Designing an antibody against a heavy metal-associated domain protein

The target is a heavy metal-associated domain protein from Alphaproteobacteria.

Target sequence: MANGDTAAGTSVDLRYRVEGMDCSGCALKIEGAVEQIGGAEDIQVNYKTQTLEFRLNEATTPRSAVEEKIRGLGYGVAALA

Starting antibody Fv, with VH and VL each numbered sequentially: VH: QVQLVQSGAEVKKPGASVKVSCKASGYSFTNYTINWVRQAPRQGLEWMGMINPKNGDTRYAQKFKDRVTMTRDTSTSTVYMELSSLRSEDTAVYYCARGFNLQNNYFGIRYWGQGTLVTVSS VL: DIVMTQTPLSLSVTPGQPASISCRSSESLLDDDGESLQYWYLHKPGQPPQLLIYLGSYRWSGVPDRFSGSGSGTDFTLKISRVEAEDVGVYYCMQSLQGLFTFGGGTKVEIK

Predicted starting complex, target first:
Amino acid sequence: MANGDTAAGTSVDLRYRVEGMDCSGCALKIEGAVEQIGGAEDIQVNYKTQTLEFRLNEATTPRSAVEEKIRGLGYGVAALA
Amino acid sequence: QVQLVQSGAEVKKPGASVKVSCKASGYSFTNYTINWVRQAPRQGLEWMGMINPKNGDTRYAQKFKDRVTMTRDTSTSTVYMELSSLRSEDTAVYYCARGFNLQNNYFGIRYWGQGTLVTVSS
Amino acid sequence: DIVMTQTPLSLSVTPGQPASISCRSSESLLDDDGESLQYWYLHKPGQPPQLLIYLGSYRWSGVPDRFSGSGSGTDFTLKISRVEAEDVGVYYCMQSLQGLFTFGGGTKVEIK
């Protein structure tokens, strides 16, 4: 019997610069959008440093889905080390 | 996706207590407060209080402080609101609701449970 | 105690006409970053309340652009540029200063 195959143990810590995120309302909008995708935990958004951090279960949600969502809101997004 | 699923409707007699549950899913349970808001018939929304699920700390509206207790069980991602010494004016729909991330200090209510009708009648 | 006062208490609006709802707080709702900790909700019969506007003027995801919030500090306005039948319900303003929430008394919007 096949259960839906959700691979476990593939969570990664991700860090992004989000260009255009320069206010607290913007930060809250981005936080809400990332959360609505699913698969992201411990979401931290800081508009003063323009950073977005979260742990992502990539078996559930590819990081490209998060990046595309942020770009769809009109913000630039670039991965950080 | 974020979901808050509440326990079913209750009918109580005056003087009794009611305990409503709110099971959270789709997010990191301990990173956001859970708020309780009620609406009595033909009245507005009334905030009752909140609980921080990480440590169990609560803040209660002054009106309810002596009668409300909010608790949580992190193992089941569930919050409970208990209201004691019920009166007929406590008949209302009770909502649990999750606000924004606490670390931003912007407490708003974004996600709501479906509501639980509590009827207090003799 | 922060008091949130809404006016009017009710509106009866012809479809397609604009509507405007006012909310005033007894204290400034500005935070250290200059954002007003003020929100607008729509409560339709049989549904939980839904968020429309956060921090005074930001439209939440999925909310039609005919809804707009304005104001800062103590005076806030919700505008609906063209009221539709689905907009019927009770509108509440809310504040979240210091983690203690207060709702306004509500404004009932009906179609006439």

All structures and binding effects here are model predictions, and experiments might show something different.

Round 1. VH Gln103 rests against target Gln44, and VL Glu35 against target Ser24. What happens when both gain rings through VH Gln103His and VL Glu35Tyr?

Result: The pair is predicted to be damaging, so the starting design remains the parent sequence. The variant cannot be placed reliably on the target, leaving the cause unknown.

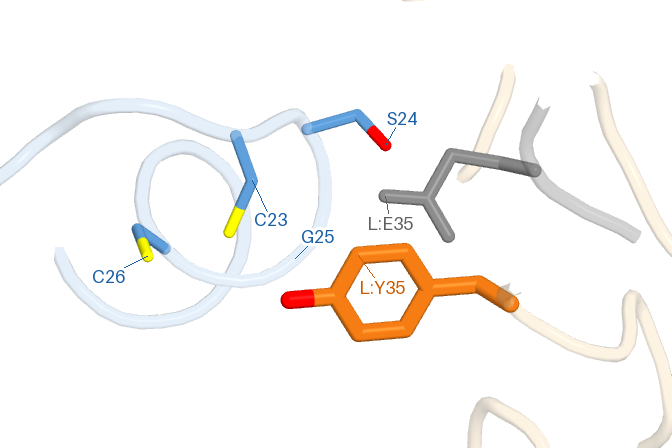
VL Glu35Tyr near target Cys23, Ser24 and Gly25, with the old side chain gray, the new one orange and target residues blue. Here and below, any dashes link polar atoms that lie close in one sampled model; the text goes by what most predictions agree on, which may be fewer bonds.

Round 2. VL Leu55 lies against target Ser24 and Leu28, while VL Ser61 grazes target Gln36. How do VL Leu55Gly and VL Ser61Thr fare?

Result: The variant ranks lower and is dropped. Its binding geometry is uncertain, but glycine may leave the hydrophobic target Leu28 less covered.

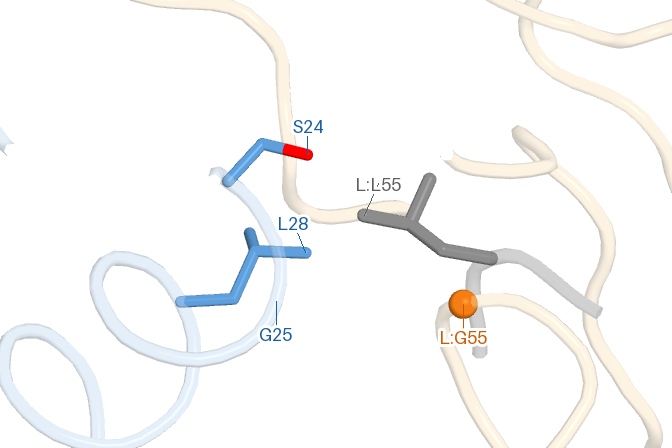
VL Leu55Gly beside target Ser24, Gly25 and Leu28.

Round 3. In CDR-H3, VH Gln103 contacts target Gln44, and VH Tyr106 covers target Ser24 and Leu28. What follows from VH Gln103Trp and VH Tyr106Leu?

Result: This is a predicted loss, and the parent sequence stays. No dependable complex emerges to show whether either change in size is responsible.

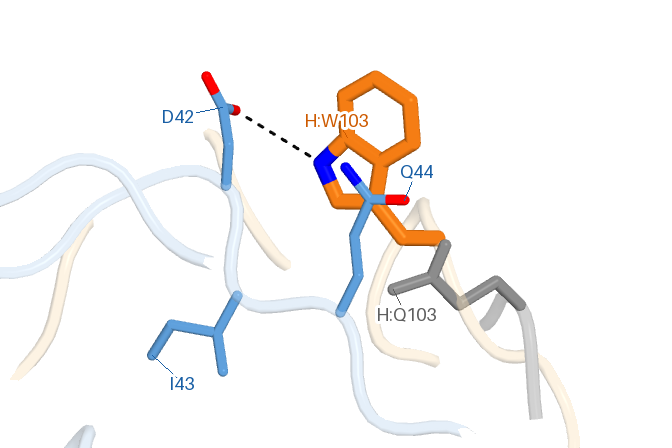
VH Gln103Trp with target Asp42, Ile43 and Gln44.

Round 4. VH Asn104 in CDR-H3 only brushes target Glu31 and Val45, and VL Tyr58 in CDR-L2 sits against target Cys23 and Gly25. What do VH Asn104Phe and VL Tyr58Phe do?

Result: They bring a large predicted gain, and both enter the parent sequence. VH Phe104 nestles against target Ala27, Leu28 and Glu31, while VL Phe58 keeps the tyrosine's contacts. Elsewhere, VH Gln103 and VL Tyr54 gain hydrogen bonds to the target backbone at Val45 and Lys29, respectively. VL Trp60 meets target Gly32, and VL Asp33 loses its packing with target Tyr47. Burying nonpolar helix surface under the new ring is a plausible reason, though neither mutation is tested alone.

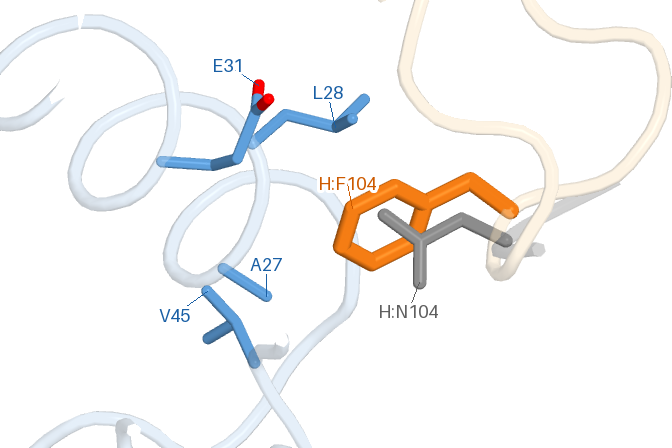
VH Asn104Phe among target Ala27, Leu28, Glu31 and Val45.

Round 5. The framework residue VL Tyr54 hydrogen-bonds to the backbone of target Gly25 and Lys29 and, like VL Leu55, touches target Leu28. What is the effect of VL Tyr54Glu and VL Leu55Tyr?

Result: The variant is predicted to bind far worse and is discarded. Its position is unresolved, but a charged glutamate probably substitutes poorly for a ring lying against a helix.

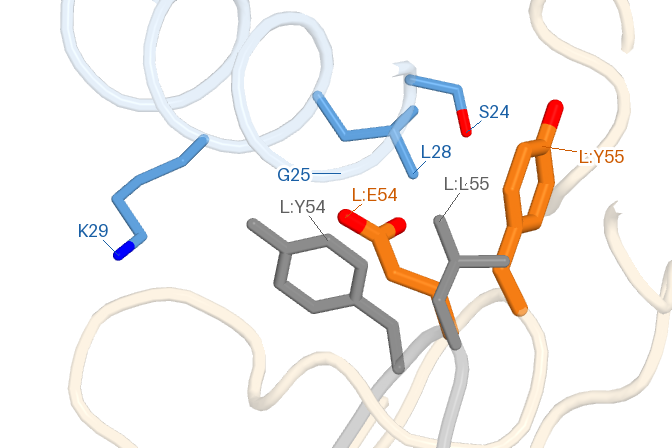
VL Tyr54Glu and VL Leu55Tyr near target Ser24, Gly25, Leu28 and Lys29.

Round 6. VH Phe100 in CDR-H3 presses against target Leu28, and VL Phe58 against target Cys23 and Gly25. Where do VH Phe100Tyr and VL Phe58Leu lead?

Result: Together they are predicted to be strongly deleterious, and neither is kept. Without a trustworthy structure, a buried hydroxyl and the loss of a flat ring are only possible explanations.

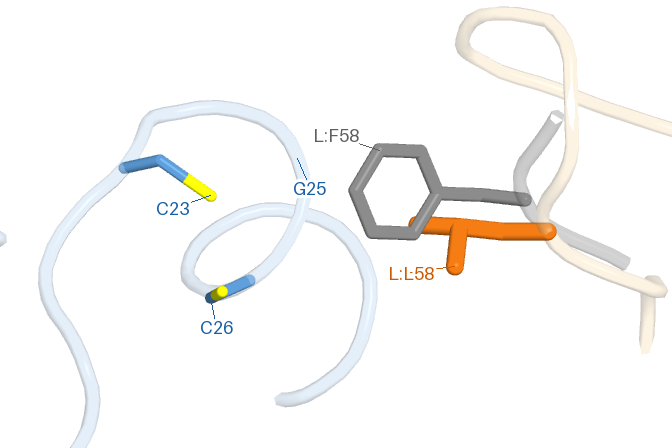
VL Phe58Leu, overlaid on the earlier design's pose, with target Cys23, Gly25 and Cys26.

Round 7. VH Ser28 hydrogen-bonds to target Asp42, VH Arg98 forms a salt bridge with target Glu35, and VH Tyr111 skims target Glu35 and Gln36. What comes of VH Ser28Asn, VH Arg98Tyr and VH Tyr111His?

Result: The trio ranks lower, so the parent sequence stands. VH Asn28 and VH Tyr98 only graze target Asp42 and Glu35, respectively, and VH His111 makes no lasting contact. Losing the salt bridge and hydrogen bond to these acidic residues likely contributes.

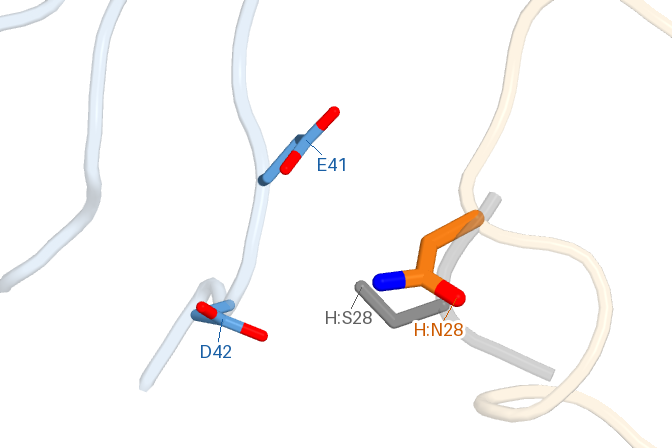
VH Ser28Asn beside target Glu41 and Asp42.

Round 8. VH Asn31 hydrogen-bonds to target Asp42, VH Asn101 to the backbone of target Ile43, and VL Tyr54 to that of target Gly25 and Lys29. How do VH Asn31Tyr, VH Asn101Leu and VL Tyr54Met compare?

Result: The variant is predicted to bind worse and is set aside. VH Tyr31 lies against target Asp42 and hydrogen-bonds to target Gln44. VH Leu101 contacts target Glu31 and Gln44, and VL Met54 contacts target Leu28 and Lys29. The new contacts may not repay the lost backbone hydrogen bonds, especially as VL Leu55 also leaves target Leu28.

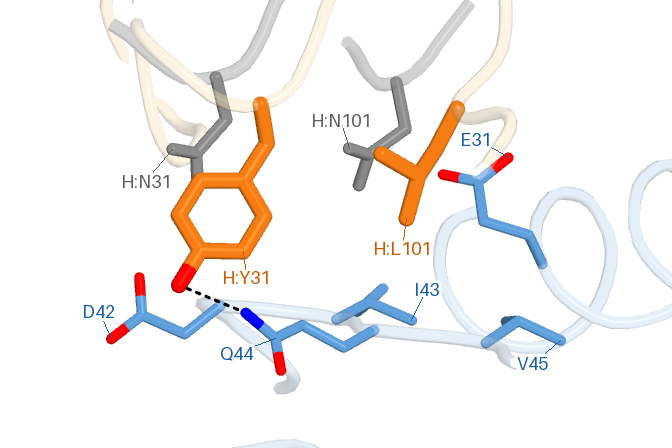
VH Asn101Leu and VH Asn31Tyr with target Glu31 and Asp42 through Val45.

Round 9. In CDR-H1, VH Gly26 has no stable target contact, while VH Tyr32 hydrogen-bonds to target Glu31. What about VH Gly26Tyr with VH Tyr32Pro?

Result: A predicted loss leaves the parent sequence unchanged. VH Tyr26 finds no steady partner, and VH Pro32 scarcely reaches target Glu31 and Glu35. The antibody shifts, gaining a salt bridge from VH Lys54 to target Asp42 but losing the hold of VH Gln103 on target Gln44 and Val45. Proline cannot supply the tyrosine's hydrogen bond and may also reshape the loop.

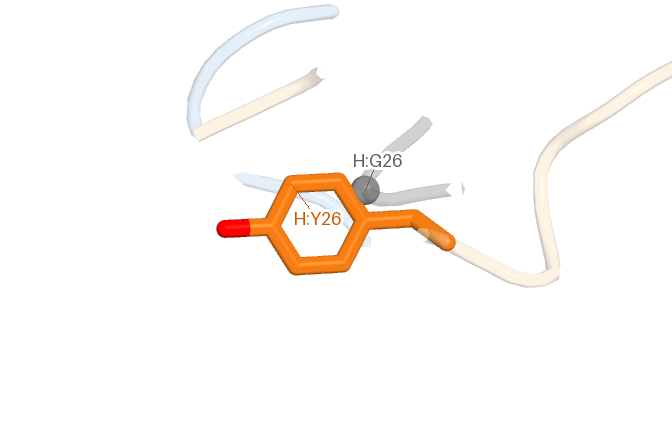
VH Gly26Tyr, with the old binder overlaid on the new pose and no target residue near enough to draw.

Round 10. VH Asn105 in CDR-H3 makes no consistent target contact, and VL Ser61 in CDR-L2 hydrogen-bonds to target Gln36. What if both become acidic, through VH Asn105Asp and VL Ser61Asp?

Result: The pair is predicted to be advantageous and joins the parent sequence. VL Asp61 forms a salt bridge with target Lys69, while VH Asp105 remains unengaged. The VL Arg59 backbone gains a hydrogen bond to target Lys29, VL Trp60 meets target Leu28, and VH Tyr32 settles against target Glu31. The new charge pair is a likely reason, although either mutation could contribute.

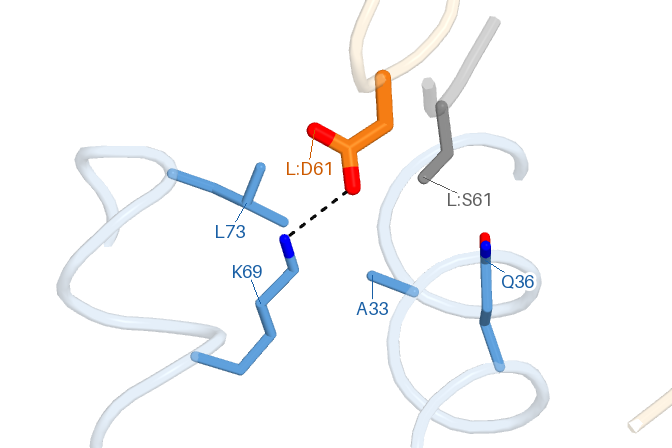
VL Ser61Asp among target Ala33, Gln36, Lys69 and Leu73.

Round 11. VH Tyr27 and VH Asn31 lightly touch target Glu35 and Asp42, respectively, and VH Phe100 rests on target Leu28. How does the design respond to VH Tyr27Lys, VH Asn31Leu and VH Phe100Tyr?

Result: It ranks far lower, and the mutations are dropped. No reliable binding mode appears. VH Phe100Tyr is shared with round 6, which suggests, without proving, that a hydroxyl is unwelcome there.

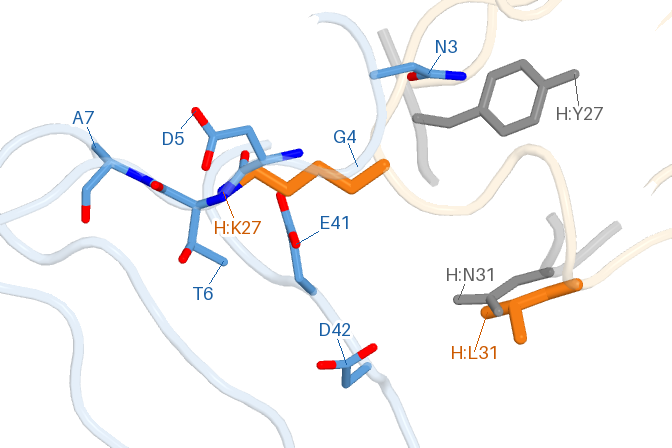
VH Tyr27Lys and VH Asn31Leu, overlaid on the earlier design's pose, with target Asn3 through Ala7, Glu41 and Asp42.

Round 12. VH Phe100 and VL Tyr54 both contact target Leu28. VL Tyr54 also hydrogen-bonds to the target backbone at Gly25, as VH Gln103 does at Ile43 and Val45. What do VH Phe100Ile, VH Gln103Gly and VL Tyr54His bring?

Result: The predicted loss is large, and the parent sequence is retained. The complex is too uncertain to read, but smaller side chains could sacrifice both packing and hydrogen bonds.

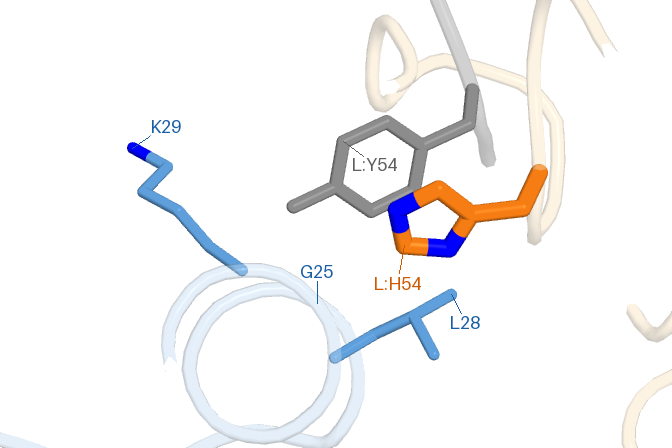
VL Tyr54His near target Gly25, Leu28 and Lys29.

Round 13. VH Phe100 meets target Leu28, and VL Phe58 meets target Cys23 and Gly25. How does VH Phe100Leu fare alongside the reversion VL Phe58Tyr?

Result: The combination is predicted to be deleterious and is not kept. Both positions retain their partners, so their own contacts do not explain it. Elsewhere, hydrogen bonds form to target Asp42 and Tyr47, but VL Arg59 loses its bond to target Lys29 and VL Trp60 leaves target Leu28, perhaps reflecting a looser fit along the helix.

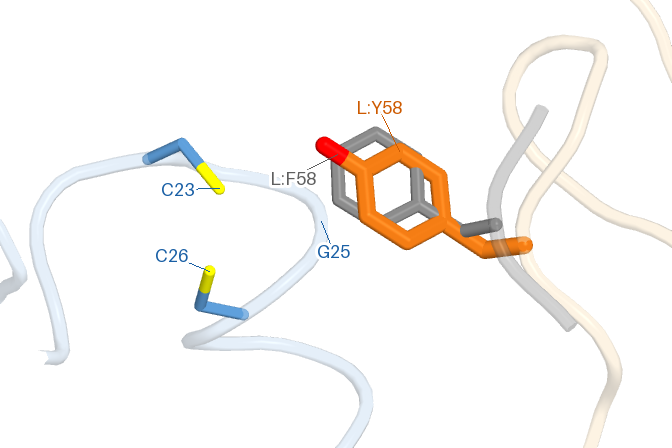
VL Phe58Tyr beside target Cys23, Gly25 and Cys26.

Round 14. VH Phe104 covers target Ala27, Leu28 and Glu31, VH Arg110 grazes target Gly32, and VL Phe58 lies on target Cys23 and Gly25. What happens with VH Phe104Trp, VH Arg110His and VL Phe58Ala?

Result: The set is predicted to be severely damaging and is discarded. Its placement is doubtful, though tryptophan may be too bulky and alanine too small for these sites.

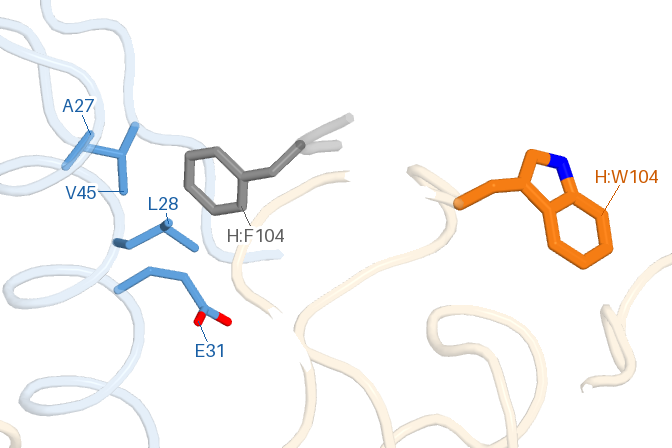
VH Phe104Trp, overlaid on the earlier design's pose, with target Ala27, Leu28, Glu31 and Val45.

Round 15. VH Tyr32 hydrogen-bonds to target Glu31 and contacts target Glu35, VH Arg110 brushes target Gly32, and VL Tyr54 engages target Gly25 and Leu28. Where do VH Tyr32Arg, VH Arg110Glu and VL Tyr54His leave the design?

Result: It is predicted to bind far worse, so the parent sequence holds. No credible arrangement emerges. Arginine near glutamates looks attractive, but its charge may not compensate for removing the tyrosines.

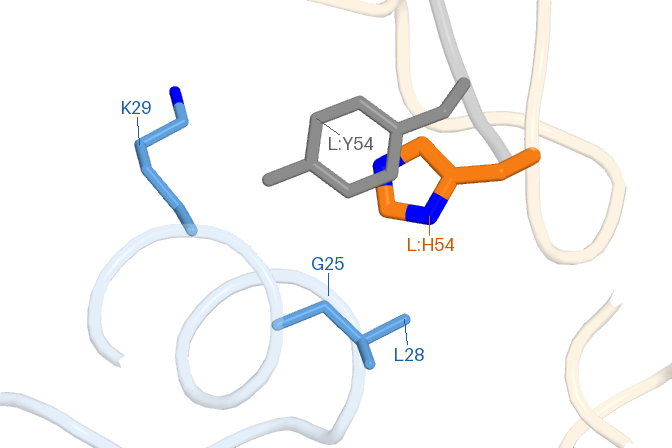
VL Tyr54His with target Gly25, Leu28 and Lys29.

Round 16. VH Ile34 in CDR-H1 and VL Leu37 in CDR-L1 have no lasting target contact, while VL Arg59 hydrogen-bonds through its backbone to target Lys29. What follows from VH Ile34Met, VL Leu37Ala and VL Arg59Gln?

Result: The mutations are predicted to be beneficial together and are carried forward. VH Met34 and VL Ala37 still lack steady contacts, VL Gln59 keeps the backbone bond, and VH Arg110 gains a hydrogen bond to target Gln36. Contacts at the mutated sites offer no explanation; subtle loop adjustments or less positive charge near target Lys29 might help.

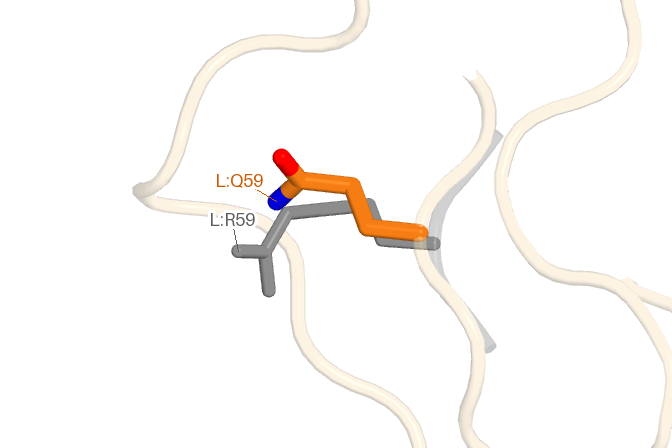
VL Arg59Gln, with no target residue close enough to be shown.

The best design overall combines the mutations of rounds 4, 10 and 16. It ranks far higher than the start, and its interface is predicted with moderate confidence.

Final sequence: VH: QVQLVQSGAEVKKPGASVKVSCKASGYSFTNYTMNWVRQAPRQGLEWMGMINPKNGDTRYAQKFKDRVTMTRDTSTSTVYMELSSLRSEDTAVYYCARGFNLQFDYFGIRYWGQGTLVTVSS VL: DIVMTQTPLSLSVTPGQPASISCRSSESLLDDDGESAQYWYLHKPGQPPQLLIYLGSFQWDGVPDRFSGSGSGTDFTLKISRVEAEDVGVYYCMQSLQGLFTFGGGTKVEIK

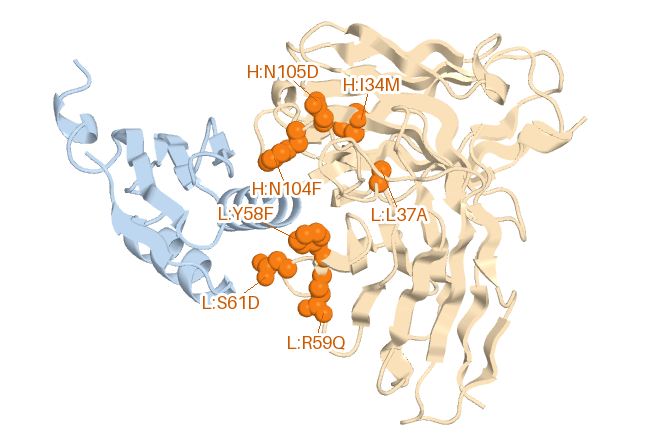
The whole final complex, with the target pale blue, the binder pale orange and side chains that differ from the start as orange spheres.

The predictions favor a binder that surrounds target Leu28 and its helix with aromatic and nonpolar side chains: VH Phe100, VH Phe104, VH Tyr106, VL Tyr54, VL Leu55, VL Phe58 and VL Trp60. They also favor hydrogen bonds to the target backbone, from VL Tyr54 and VH Gln103. Around this core, the preferred partners are polar or oppositely charged: VH Tyr32 and VH Asn101 for target Glu31, VH Arg98 for target Glu35, VH Arg110 for target Gln36, and VL Asp61 for target Lys69.

Because the mutations come in groups, preferences at single positions remain inferences. Still, every variant that replaces VH Phe100, VH Gln103 or VL Tyr54 ranks lower. The predictions favor keeping these residues, and they disfavor shrinking the side chains that cover the helix or trading hydrogen bonds and salt bridges for bulk alone.